The target is the uncharacterized protein Mb2034c from Mycobacterium bovis.

Target sequence: AREGHTQARWQLLSVVSDRALTVPQAARRLGVTRQGVQRVANDLVVCGLAELRHNPDHRTSPLLVLTENGRRVLQAITERAIVVNNRLADAVDPAALQATRDSLRRMIVALKAERP

Starting minibinder: SNMITVIIIALRLLEILVDGLLVLKRIKAGERPSIEEIEKLYTDAIARIKELVELGKKDPSLKKEVKQVMKIVYAAMRVIRVLYRLKKEQDKQ

Structure prediction before any mutation:
């Protein structure tokens, strides 16, 4: 399975879970193309994780809504991500993370100075 | 150069990841960061993704580098989604 496809599915599930969105609305929230979101949305519908519902505001722009199974899958993915990210955060103390952030900022400044 | 720009994008994404981990530590310690702080991380990440996608379109010779930086995008976005969930849970209490 491709990591990018798995991430795209998770991101679309996430933004739709807060409220039903049209594909163009979801694309704007995700910063990606409408066509890319449409492909992922179609996959979610085929897999039974999302469905299209009538949009009372726009007859030709249906709303993407999570199914009950879609919400369960989103919850499972998110719970796993919480475990992983807690371990990552715990691996490095706050002072070391702050020093890392400061170093990254200094490198960015140095690289920008190299640009004409 | 476009290579320097890719590296800058990667470094900014790593900075977002680190900032996200610091916010995560604060939530775990019982602090209540604002939703706006998490939203800033999100909007910053989205801006970097748009830059990366556009750069990959304009310079196909950097396709491998763009793919590698996308891995950092995934890591940063994972942390941000976790922050949104934990903040939502925190706000219910």
């Amino acid at each position: 399975a491709r990591e990018g496809h798995t991430q795209a599915r998770w991101q679309l599930l996430s933004v739709v879970s807060d409220r039903a969105l049209t594909v163009p609305q979801a694309a704007r929230r995700l910063g990606v193309t409408r066509q890319g979101v449409q492909r992922v949305a179609n996959d979610l519908v085929v897999c039974g994780l999302a469905e299209l519902r009538h949009n009372p505001d726009h007859r030709t722009s249906p709303l993407l809504v999570l199914t009950e199974n879609g919400r369960r899958v989103l919850q499972a993915i998110t719970e796993r991500a919480i475990v992983v990210n807690n371990r990552l955060a715990d691996a490095v103390d706050p002072a070391a993370l702050q020093a890392t952030r400061d170093s990254l900022r200094r490198m960015i400044v140095a690289l920008k100075a190299e640009r004409p | 150069s476009n290579m320097i720009t890719v590296i800058i994008i990667a470094l900014r994404l790593l900075e977002i990841l680190v900032d996200g981990l610091l916010v995560l530590k604060r939530i775990k310690a019982g602090e209540r960061p604002s939703i706006e702080e998490i939203e800033k991380l999100y909007t910053d990440a989205i801006a970097r993704i748009k830059e990366l996608v556009e750069l990959g379109k304009k310079d196909p010779s950097l396709k491998k580098e763009v793919k590698q930086v996308m891995k950092i995008v995934y890591a940063a976005m994972r942390v941000i989604r976790v922050l949104y969930r934990l903040k939502k849970e925190q706000d219910k209490q």

All structures here are computed, and their effects on binding are predictions that no experiment has tested.

## Step 1: E15D/V79S/R81M

In the starting binder, Glu15 forms a salt bridge with target Arg105, and Val79 grazes target Asn85. Binder Arg81 lies against the target's Trp10 and Ser14 and hydrogen-bonds to its Gln11.

E15D/V79S/R81M is expected to leave binding about as it is, so the start remains the current lead. Asp15 keeps the salt bridge, Ser79 stays marginal, and Met81 keeps the packing without the hydrogen bond, which suggests that bond is dispensable.

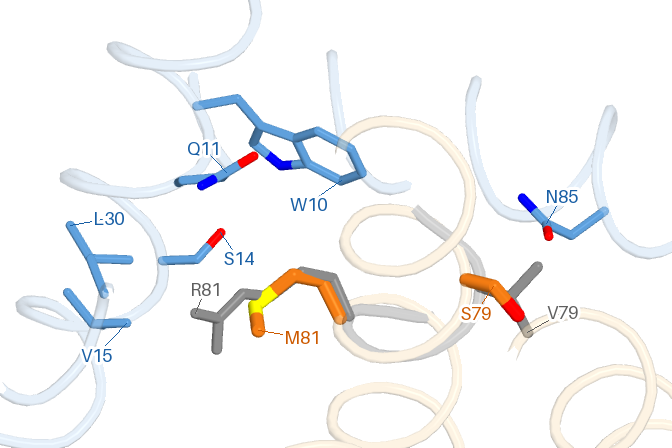
R81M and V79S near target Trp10, Gln11, Ser14 and Asn85, with old side chains gray, new ones orange and target residues blue. Here and below, any dashes link polar atoms that lie close in one sampled model; some don't hold up in repeat predictions, and the text doesn't count them.

## Step 2: E15Y/Y74R/R81F

Binder Glu15 and Arg81 start from the same contacts, while Tyr74 rests against target Gly4 and Gln7.

This variant is a stronger predicted binder and becomes the current lead. Tyr15 trades the salt bridge for packing along target Arg101, Leu104 and Arg105. Phe81 covers target Trp10, Gln11, Ser14 and Val15, and Arg74 makes a backbone hydrogen bond with target Gln7. The new rings plausibly help by burying more of the target's helices, though no edit is isolated.

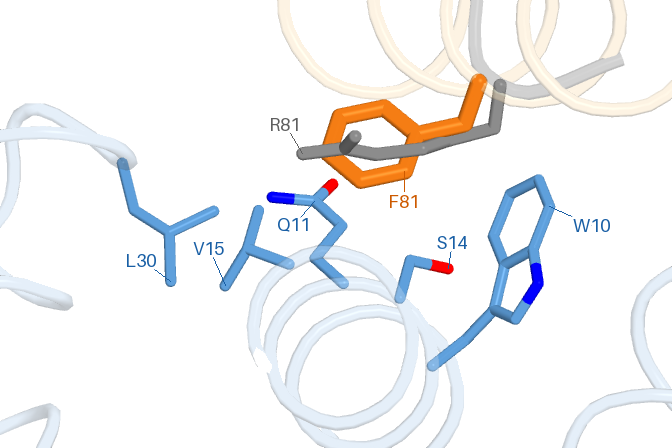
R81F among target Trp10, Gln11, Ser14 and Val15.

## Step 3: K28R

Lys28, in the binder's first helix, touches target Asn86 and pairs with target Asp90.

With K28R, predicted recognition of the target is unchanged, and the edit is dropped. Arginine reproduces both interactions, so either positive side chain seems to serve.

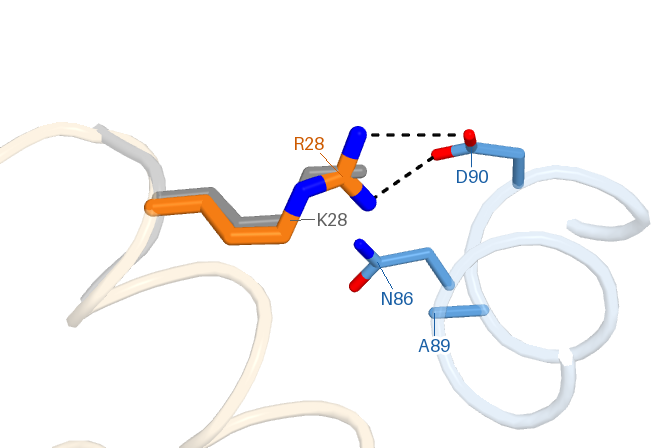
K28R beside target Asn86, Ala89 and Asp90.

## Step 4: V18I/R74S/V82D

Binder Val18 sits against target Leu97 and Arg101, Arg74 against target Gln7, and Val82 among target Trp10, Ala81 and Ile82.

The prediction is a regression from the current lead, which stays. Ile18 meets target Leu97 and Thr100, and Ser74 hydrogen-bonds to target Gln7. Asp82 gives up valine's packing for a hydrogen bond to target Asn85. It is the likeliest culprit of the three, since moving a carboxylate from water onto a nonpolar patch is costly.

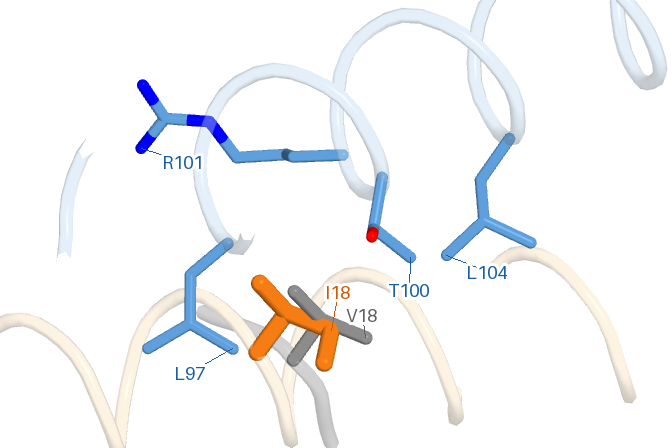
V18I near target Leu97, Thr100 and Arg101.

## Step 5: V73Y

Val73, in the binder's third helix, has no consistent contact with the target.

V73Y is expected to improve binding slightly and joins the current lead. Tyrosine reaches far enough to hydrogen-bond with target Gln11, so its length and polar tip may account for the small gain.

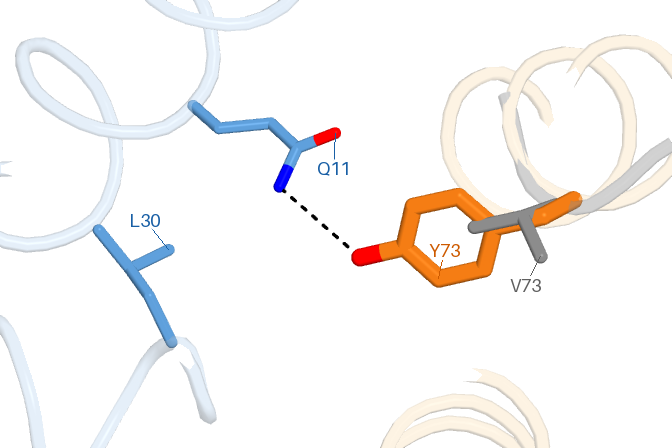
V73Y with target Gln11 and Leu30.

## Step 6: R12Y/L24M/R78S

Binder Arg12 touches target Ile108, close to the like charge of target Lys112, and Leu24 contacts target Asn85 and Ala89. Binder Arg78 forms a salt bridge with the target's Glu3, hydrogen-bonds to its Gln7 and leans on its Trp10.

The variant is modeled as an equally effective binder and is not kept. Tyr12 still meets target Ile108, Met24 lies on target Asn85 and Asn86, and Ser78 touches target Trp10 while hydrogen-bonding to Asn85. Arg78's polar contacts may be worth little, unless the other edits offset their loss.

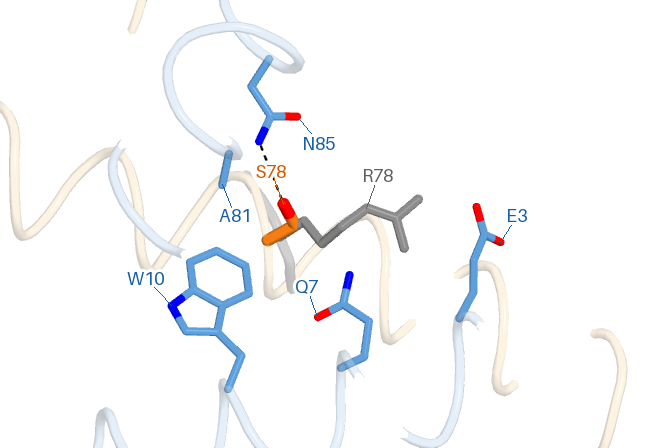
R78S among target Glu3, Gln7, Trp10 and Asn85.

## Step 7: R78Y

Binder Arg78, with its links to target Glu3, Gln7 and Trp10, now changes alone.

In the R78Y variant, predicted recognition is poorer, so arginine stays. The ring contacts target Gln7, Trp10, Ala81, Val84 and Asn85, but arginine's polar interactions disappear, as does the bond from binder Tyr73 to target Gln11. A rigid, bulky group here may shift how the helix sits, despite touching more of the target.

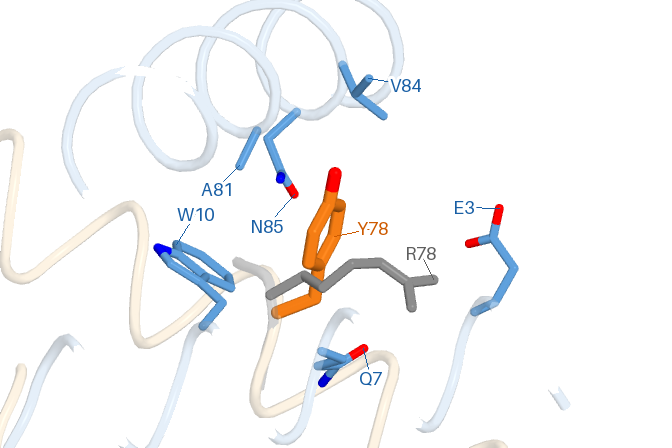
R78Y among target Gln7, Trp10, Ala81, Val84 and Asn85.

## Step 8: I4Q/I7M/Y73L

Early in the binder's first helix, Ile4 rests on target Arg115 and Ile7 brushes target Leu111. Binder Tyr73 hydrogen-bonds to target Gln11.

This set is computed to fall behind the current lead and is discarded. Met7 settles against target Leu111, but Gln4 only skims target Glu114 and Arg115, and Leu73 makes no lasting contact. Losing the helpful tyrosine probably contributes, perhaps along with looser packing at position 4.

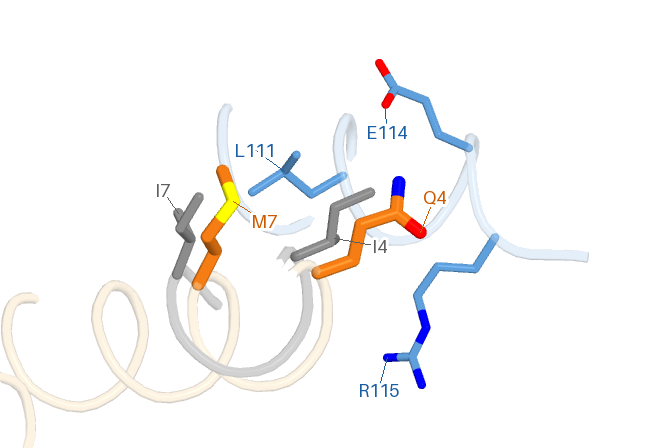
I4Q and I7M near target Leu111, Glu114 and Arg115.

## Step 9: R74Y

Binder Arg74 lies against target Gly4 and Gln7, with a backbone hydrogen bond to the latter.

Restoring the original tyrosine is expected to leave binding as is, and Arg74 stays. Tyr74 covers target Glu3, Gly4 and Gln7. The tie suggests that the gain in step 2 comes mainly from Tyr15, Phe81 or both.

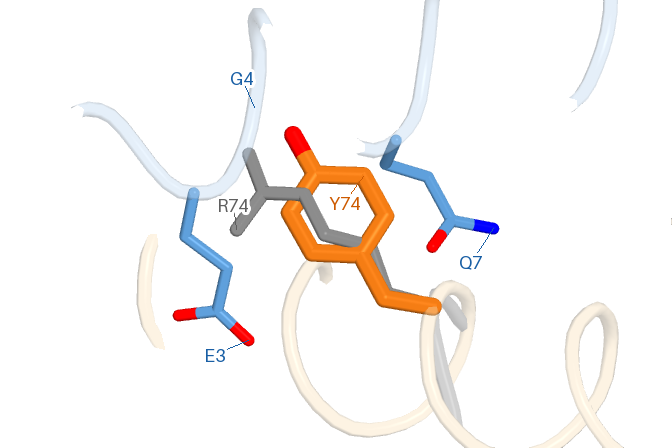
R74Y beside target Glu3, Gly4 and Gln7.

## Step 10: I4P/Y42R/L86W

Binder Ile4 contacts target Arg115, and Leu86 contacts target Ile82. Tyr42, in the binder's second helix, lies against target Arg29 and hydrogen-bonds to its backbone.

This variant is a far weaker predicted binder and is rejected. Pro4 loses hold of the target, Arg42 keeps the backbone bond but puts a positive charge beside target Arg29, and Trp86 touches target Ile82 and Asn86. Binder Leu21 also leaves target Leu88 and Ala89. Charge repulsion, proline's disruption of a helix and tryptophan's bulk could each contribute.

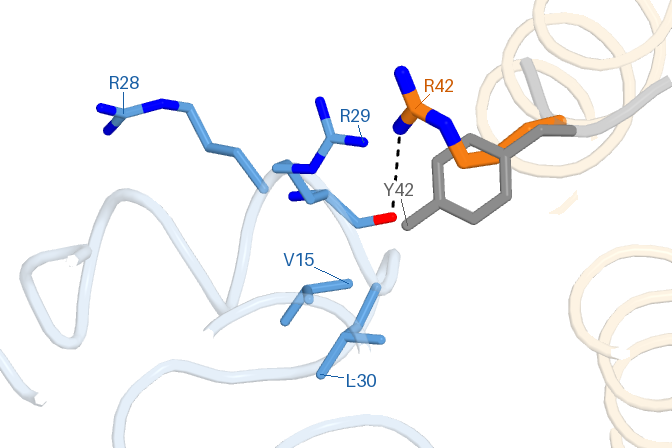
Y42R near target Arg28, Arg29 and Leu30.

## Step 11: K28R

This edit returns with Tyr73 now in the binder. Lys28 still contacts target Asn86 and Asp90.

Modeled recognition is again intact, and lysine stays. Arg28 keeps the salt bridge and adds a hydrogen bond to the backbone of target Asn86, while binder Tyr73 loses its bond to target Gln11. These changes may cancel, or both may be minor.

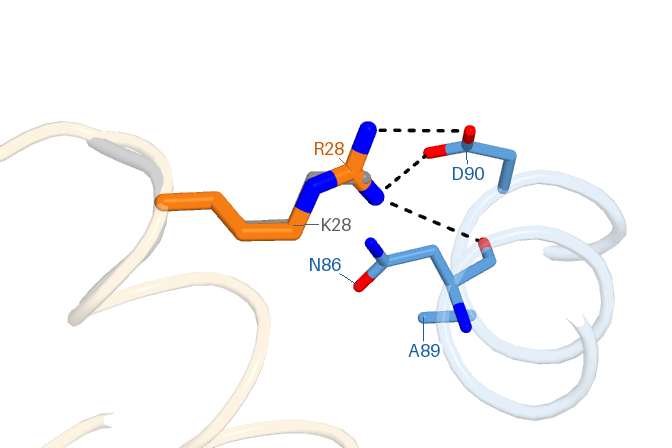
K28R with target Asn86, Ala89 and Asp90.

## Step 12: R12Q

Binder Arg12 rests on target Ile108 with its charge near target Lys112.

For R12Q, the prediction is no change from the current lead, which is retained. Gln12 keeps the packing and removes the like-charge pairing. Any repulsion is probably mild, as it often is between flexible side chains that water can screen.

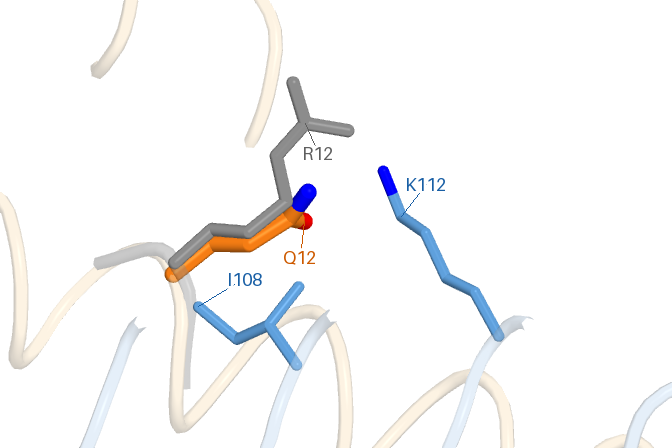
R12Q beside target Ile108 and Lys112.

## Step 13: R12Q/R74K/R78A

Three binder arginines change: Arg12 on target Ile108, Arg74 on target Gly4 and Gln7, and Arg78 on target Glu3, Gln7 and Trp10.

R12Q/R74K/R78A is expected to make little difference to binding and is not carried forward. Gln12 holds target Ile108, Lys74 holds target Gln7, and even Ala78 reaches target Trp10. Position 78 appears to tolerate a small residue better than a large ring.

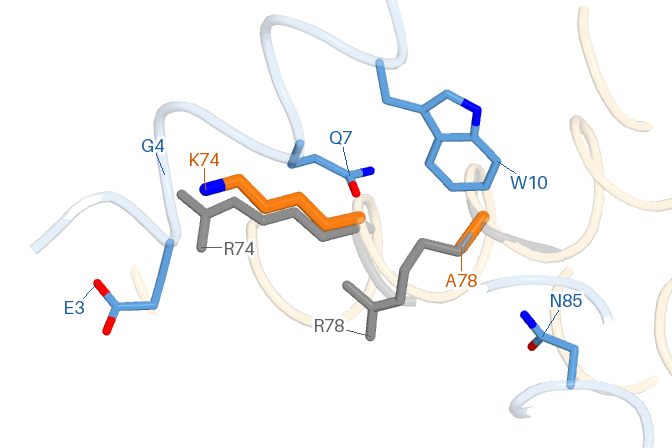
R78A and R74K near target Glu3, Gly4, Gln7 and Trp10.

## Step 14: R12Q/D19N/R78S/Y84F

Binder Arg12 and Arg78 begin as in the previous step. Asp19 forms a salt bridge with target Arg101, and Tyr84 hydrogen-bonds to target Arg29.

The variant is predicted to be as effective a binder as the current lead, which stays. Asn19 hydrogen-bonds to target Arg101 and Ser78 to target Asn85, while Gln12 keeps its packing and Phe84 disengages. Several salt bridges vanish at no net cost, suggesting that they do not anchor this interface.

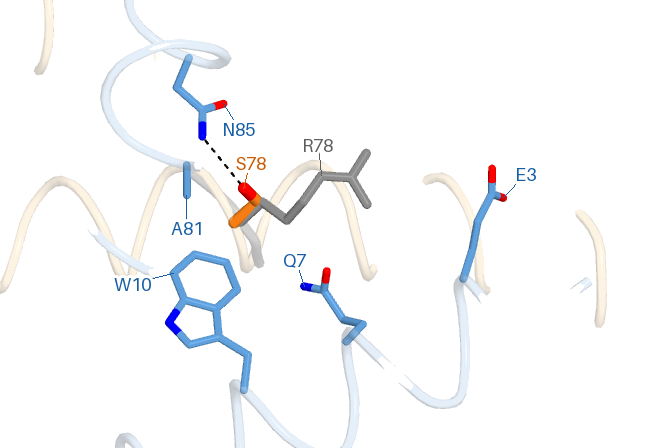
R78S with target Glu3, Gln7, Trp10 and Asn85.

## Step 15: L21M/K25W/R78I

Binder Leu21 sits on target Leu88 and Ala89. Lys25 hydrogen-bonds to the backbone of target Ala89 and Val92 and runs along Asp93, Pro94 and Leu97, where a target loop joins two helices. Binder Arg78 contacts target Glu3, Gln7 and Trp10.

Predicted recognition is far poorer, and the edits are dropped. Met21 shifts to target Leu97. Trp25 keeps the backbone bonds but loses target Asp93 and Leu97, and Ile78 meets target Gln7 and Trp10 without polar bonds. A poorer fit around the loop is plausible, though the branched residue at 78 may share the blame.

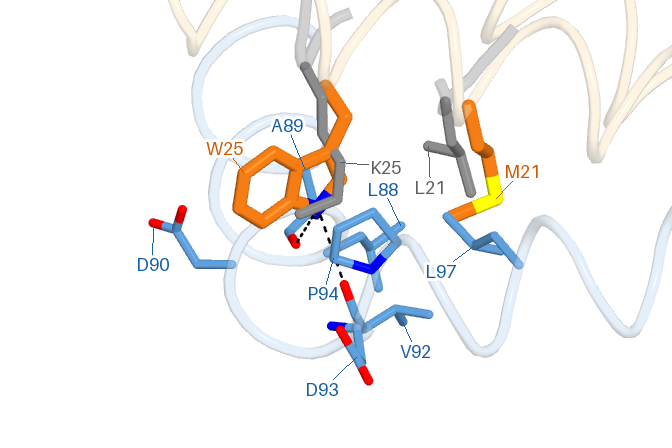
K25W and L21M near target Leu88, Ala89, Val92, Pro94 and Leu97.

## Step 16: T5Y/K25S/F81L/Y84Q

Binder Thr5 and Tyr84 hydrogen-bond to target Arg115 and Arg29, respectively. Lys25 holds the target loop, and Phe81 covers target Trp10, Gln11, Ser14 and Val15.

The computed result is a slight regression, so the current lead stands. Ser25 only grazes target Ala89, Leu81 loses target Ser14 and Val15, and Gln84 makes only faint contact. Tyr5 lies against target Arg115, which might compensate, but the contacts do not really explain why so much loss costs so little.

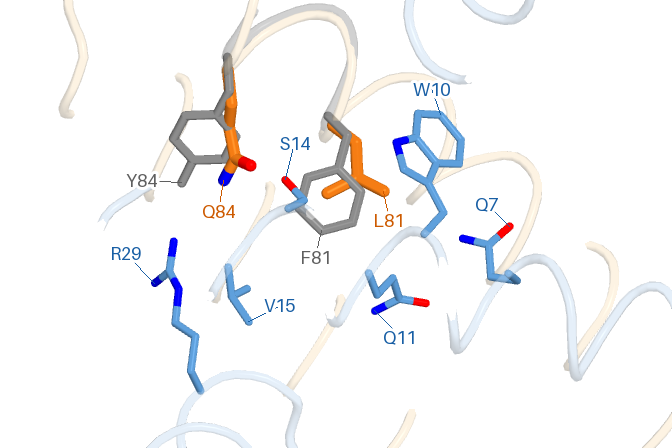
F81L and Y84Q near target Trp10, Gln11, Ser14, Val15 and Arg29.

## Step 17: Y42F/I49R/R78S/R85F

Binder Tyr42 bonds to the backbone of target Arg29, Ile49 has no stable target contact, and Arg78 engages target Glu3, Gln7 and Trp10. Binder Arg85 touches target Thr78 and pairs with target Glu79.

Y42F/I49R/R78S/R85F is expected to improve binding and becomes the current lead. Phe42 lies on target Arg29 and Leu30, and Phe85 on target Thr78 and Ile82. Ser78 touches target Trp10 and hydrogen-bonds to Asn85, while Arg49 skims target Gly31 and Val32. Since R78S also appears in two neutral sets, nonpolar packing by the phenylalanines is an attractive explanation, but neither is tested alone.

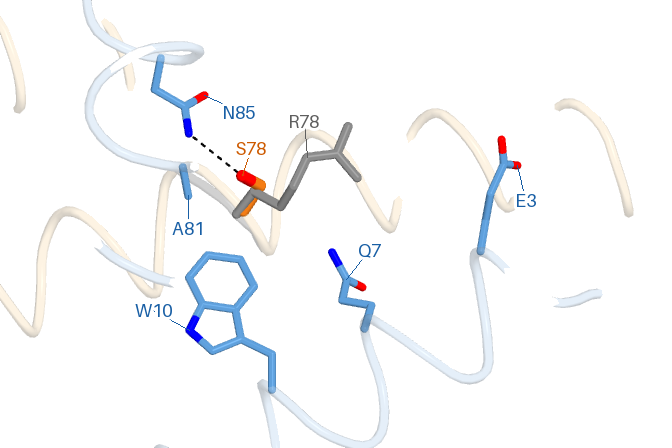
R78S near target Gln7, Trp10, Ala81 and Asn85.

## Step 18: R12Q/F42Y/V79L

Binder Arg12 contacts target Ile108, Phe42 contacts target Arg29 and Leu30, and Val79 just reaches target Asn85.

This variant is an equally good predicted binder and is not adopted. Gln12 keeps its packing, Leu79 sits more fully on target Asn85, and Tyr42 regains the backbone bond to target Arg29. Either ring seems acceptable at 42, which points tentatively to Phe85 in the previous gain.

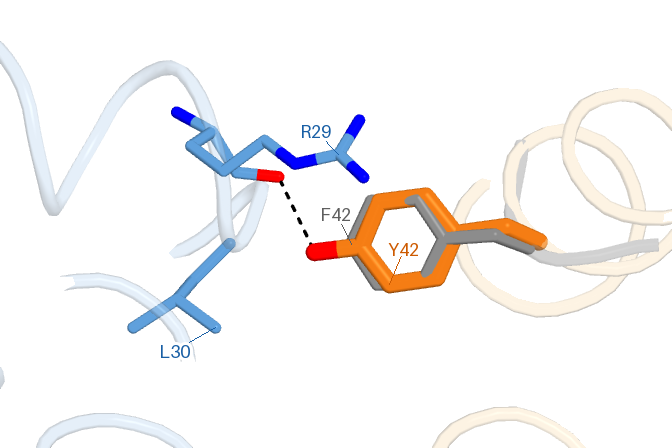
F42Y beside target Arg29 and Leu30.

## Step 19: L22I

Leu22, in the binder's first helix, lies against target Leu97, Gln98 and Arg101.

With L22I, predicted recognition is unchanged, and leucine stays. Isoleucine touches the same residues, so this site seems indifferent to where the side chain branches.

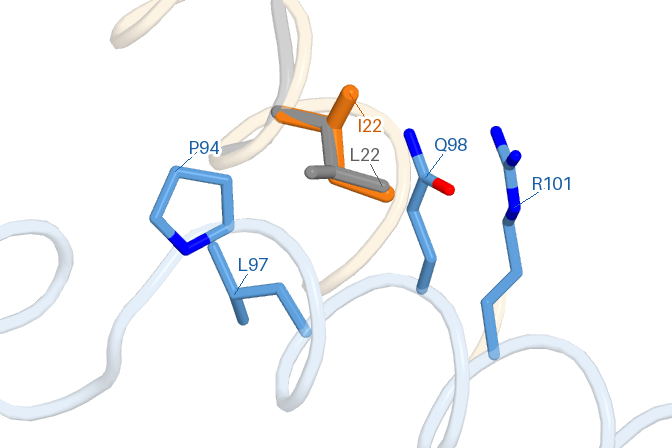
L22I among target Pro94, Leu97, Gln98 and Arg101.

## What this target wants

The best design is the lead from step 17, predicted to bind far better than the start. It carries E15Y/Y42F/I49R/V73Y/Y74R/R78S/R81F/R85F.

Final sequence: SNMITVIIIALRLLYILVDGLLVLKRIKAGERPSIEEIEKLFTDAIARRKELVELGKKDPSLKKEVKQVMKIYRAAMSVIFVLYFLKKEQDKQ

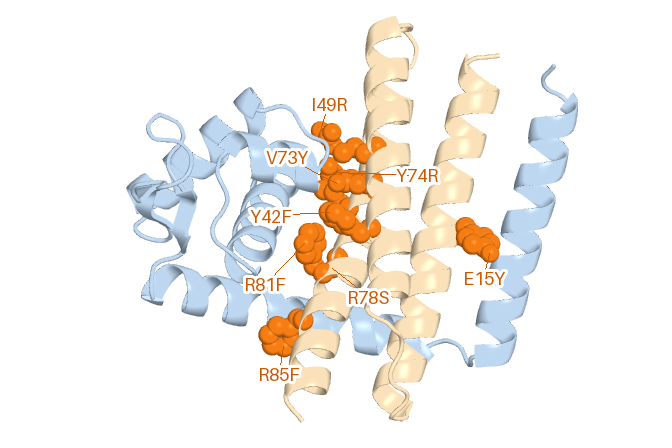
The final complex, with the target pale blue, the binder pale orange and side chains that differ from the start as orange spheres.

The predictions favor a largely nonpolar face on the binder's first helix. Ile4, Ile7, Ile8, Leu11, Leu14, Tyr15, Val18, Leu21 and Leu22 line the target between its Leu88 and Arg115, though several are never varied. Binder Lys25 holds the backbone at the target loop, and lysine or arginine at 28 pairs with target Asp90.

On the binder's other helices, they favor aromatic rings: Phe81 over target Trp10 to Val15, Phe85 on target Thr78 and Ile82, and phenylalanine or tyrosine at 42 beside target Arg29. Those preferences come from combined edits, and only Tyr73 shows a gain on its own, a slight one. Nonpolar valine suits binder position 82, while 78 accepts serine, alanine or flexible arginine. Binder positions 12, 74 and 79 look permissive.

The clearest thing to avoid is tyrosine at binder position 78. On the less direct evidence of grouped edits, the predictions also disfavor aspartate at 82, arginine at 42, proline at 4, and replacing Leu21 and Lys25. Overall, they favor well-fitted nonpolar coverage of this target and are often indifferent to an individual salt bridge or hydrogen bond.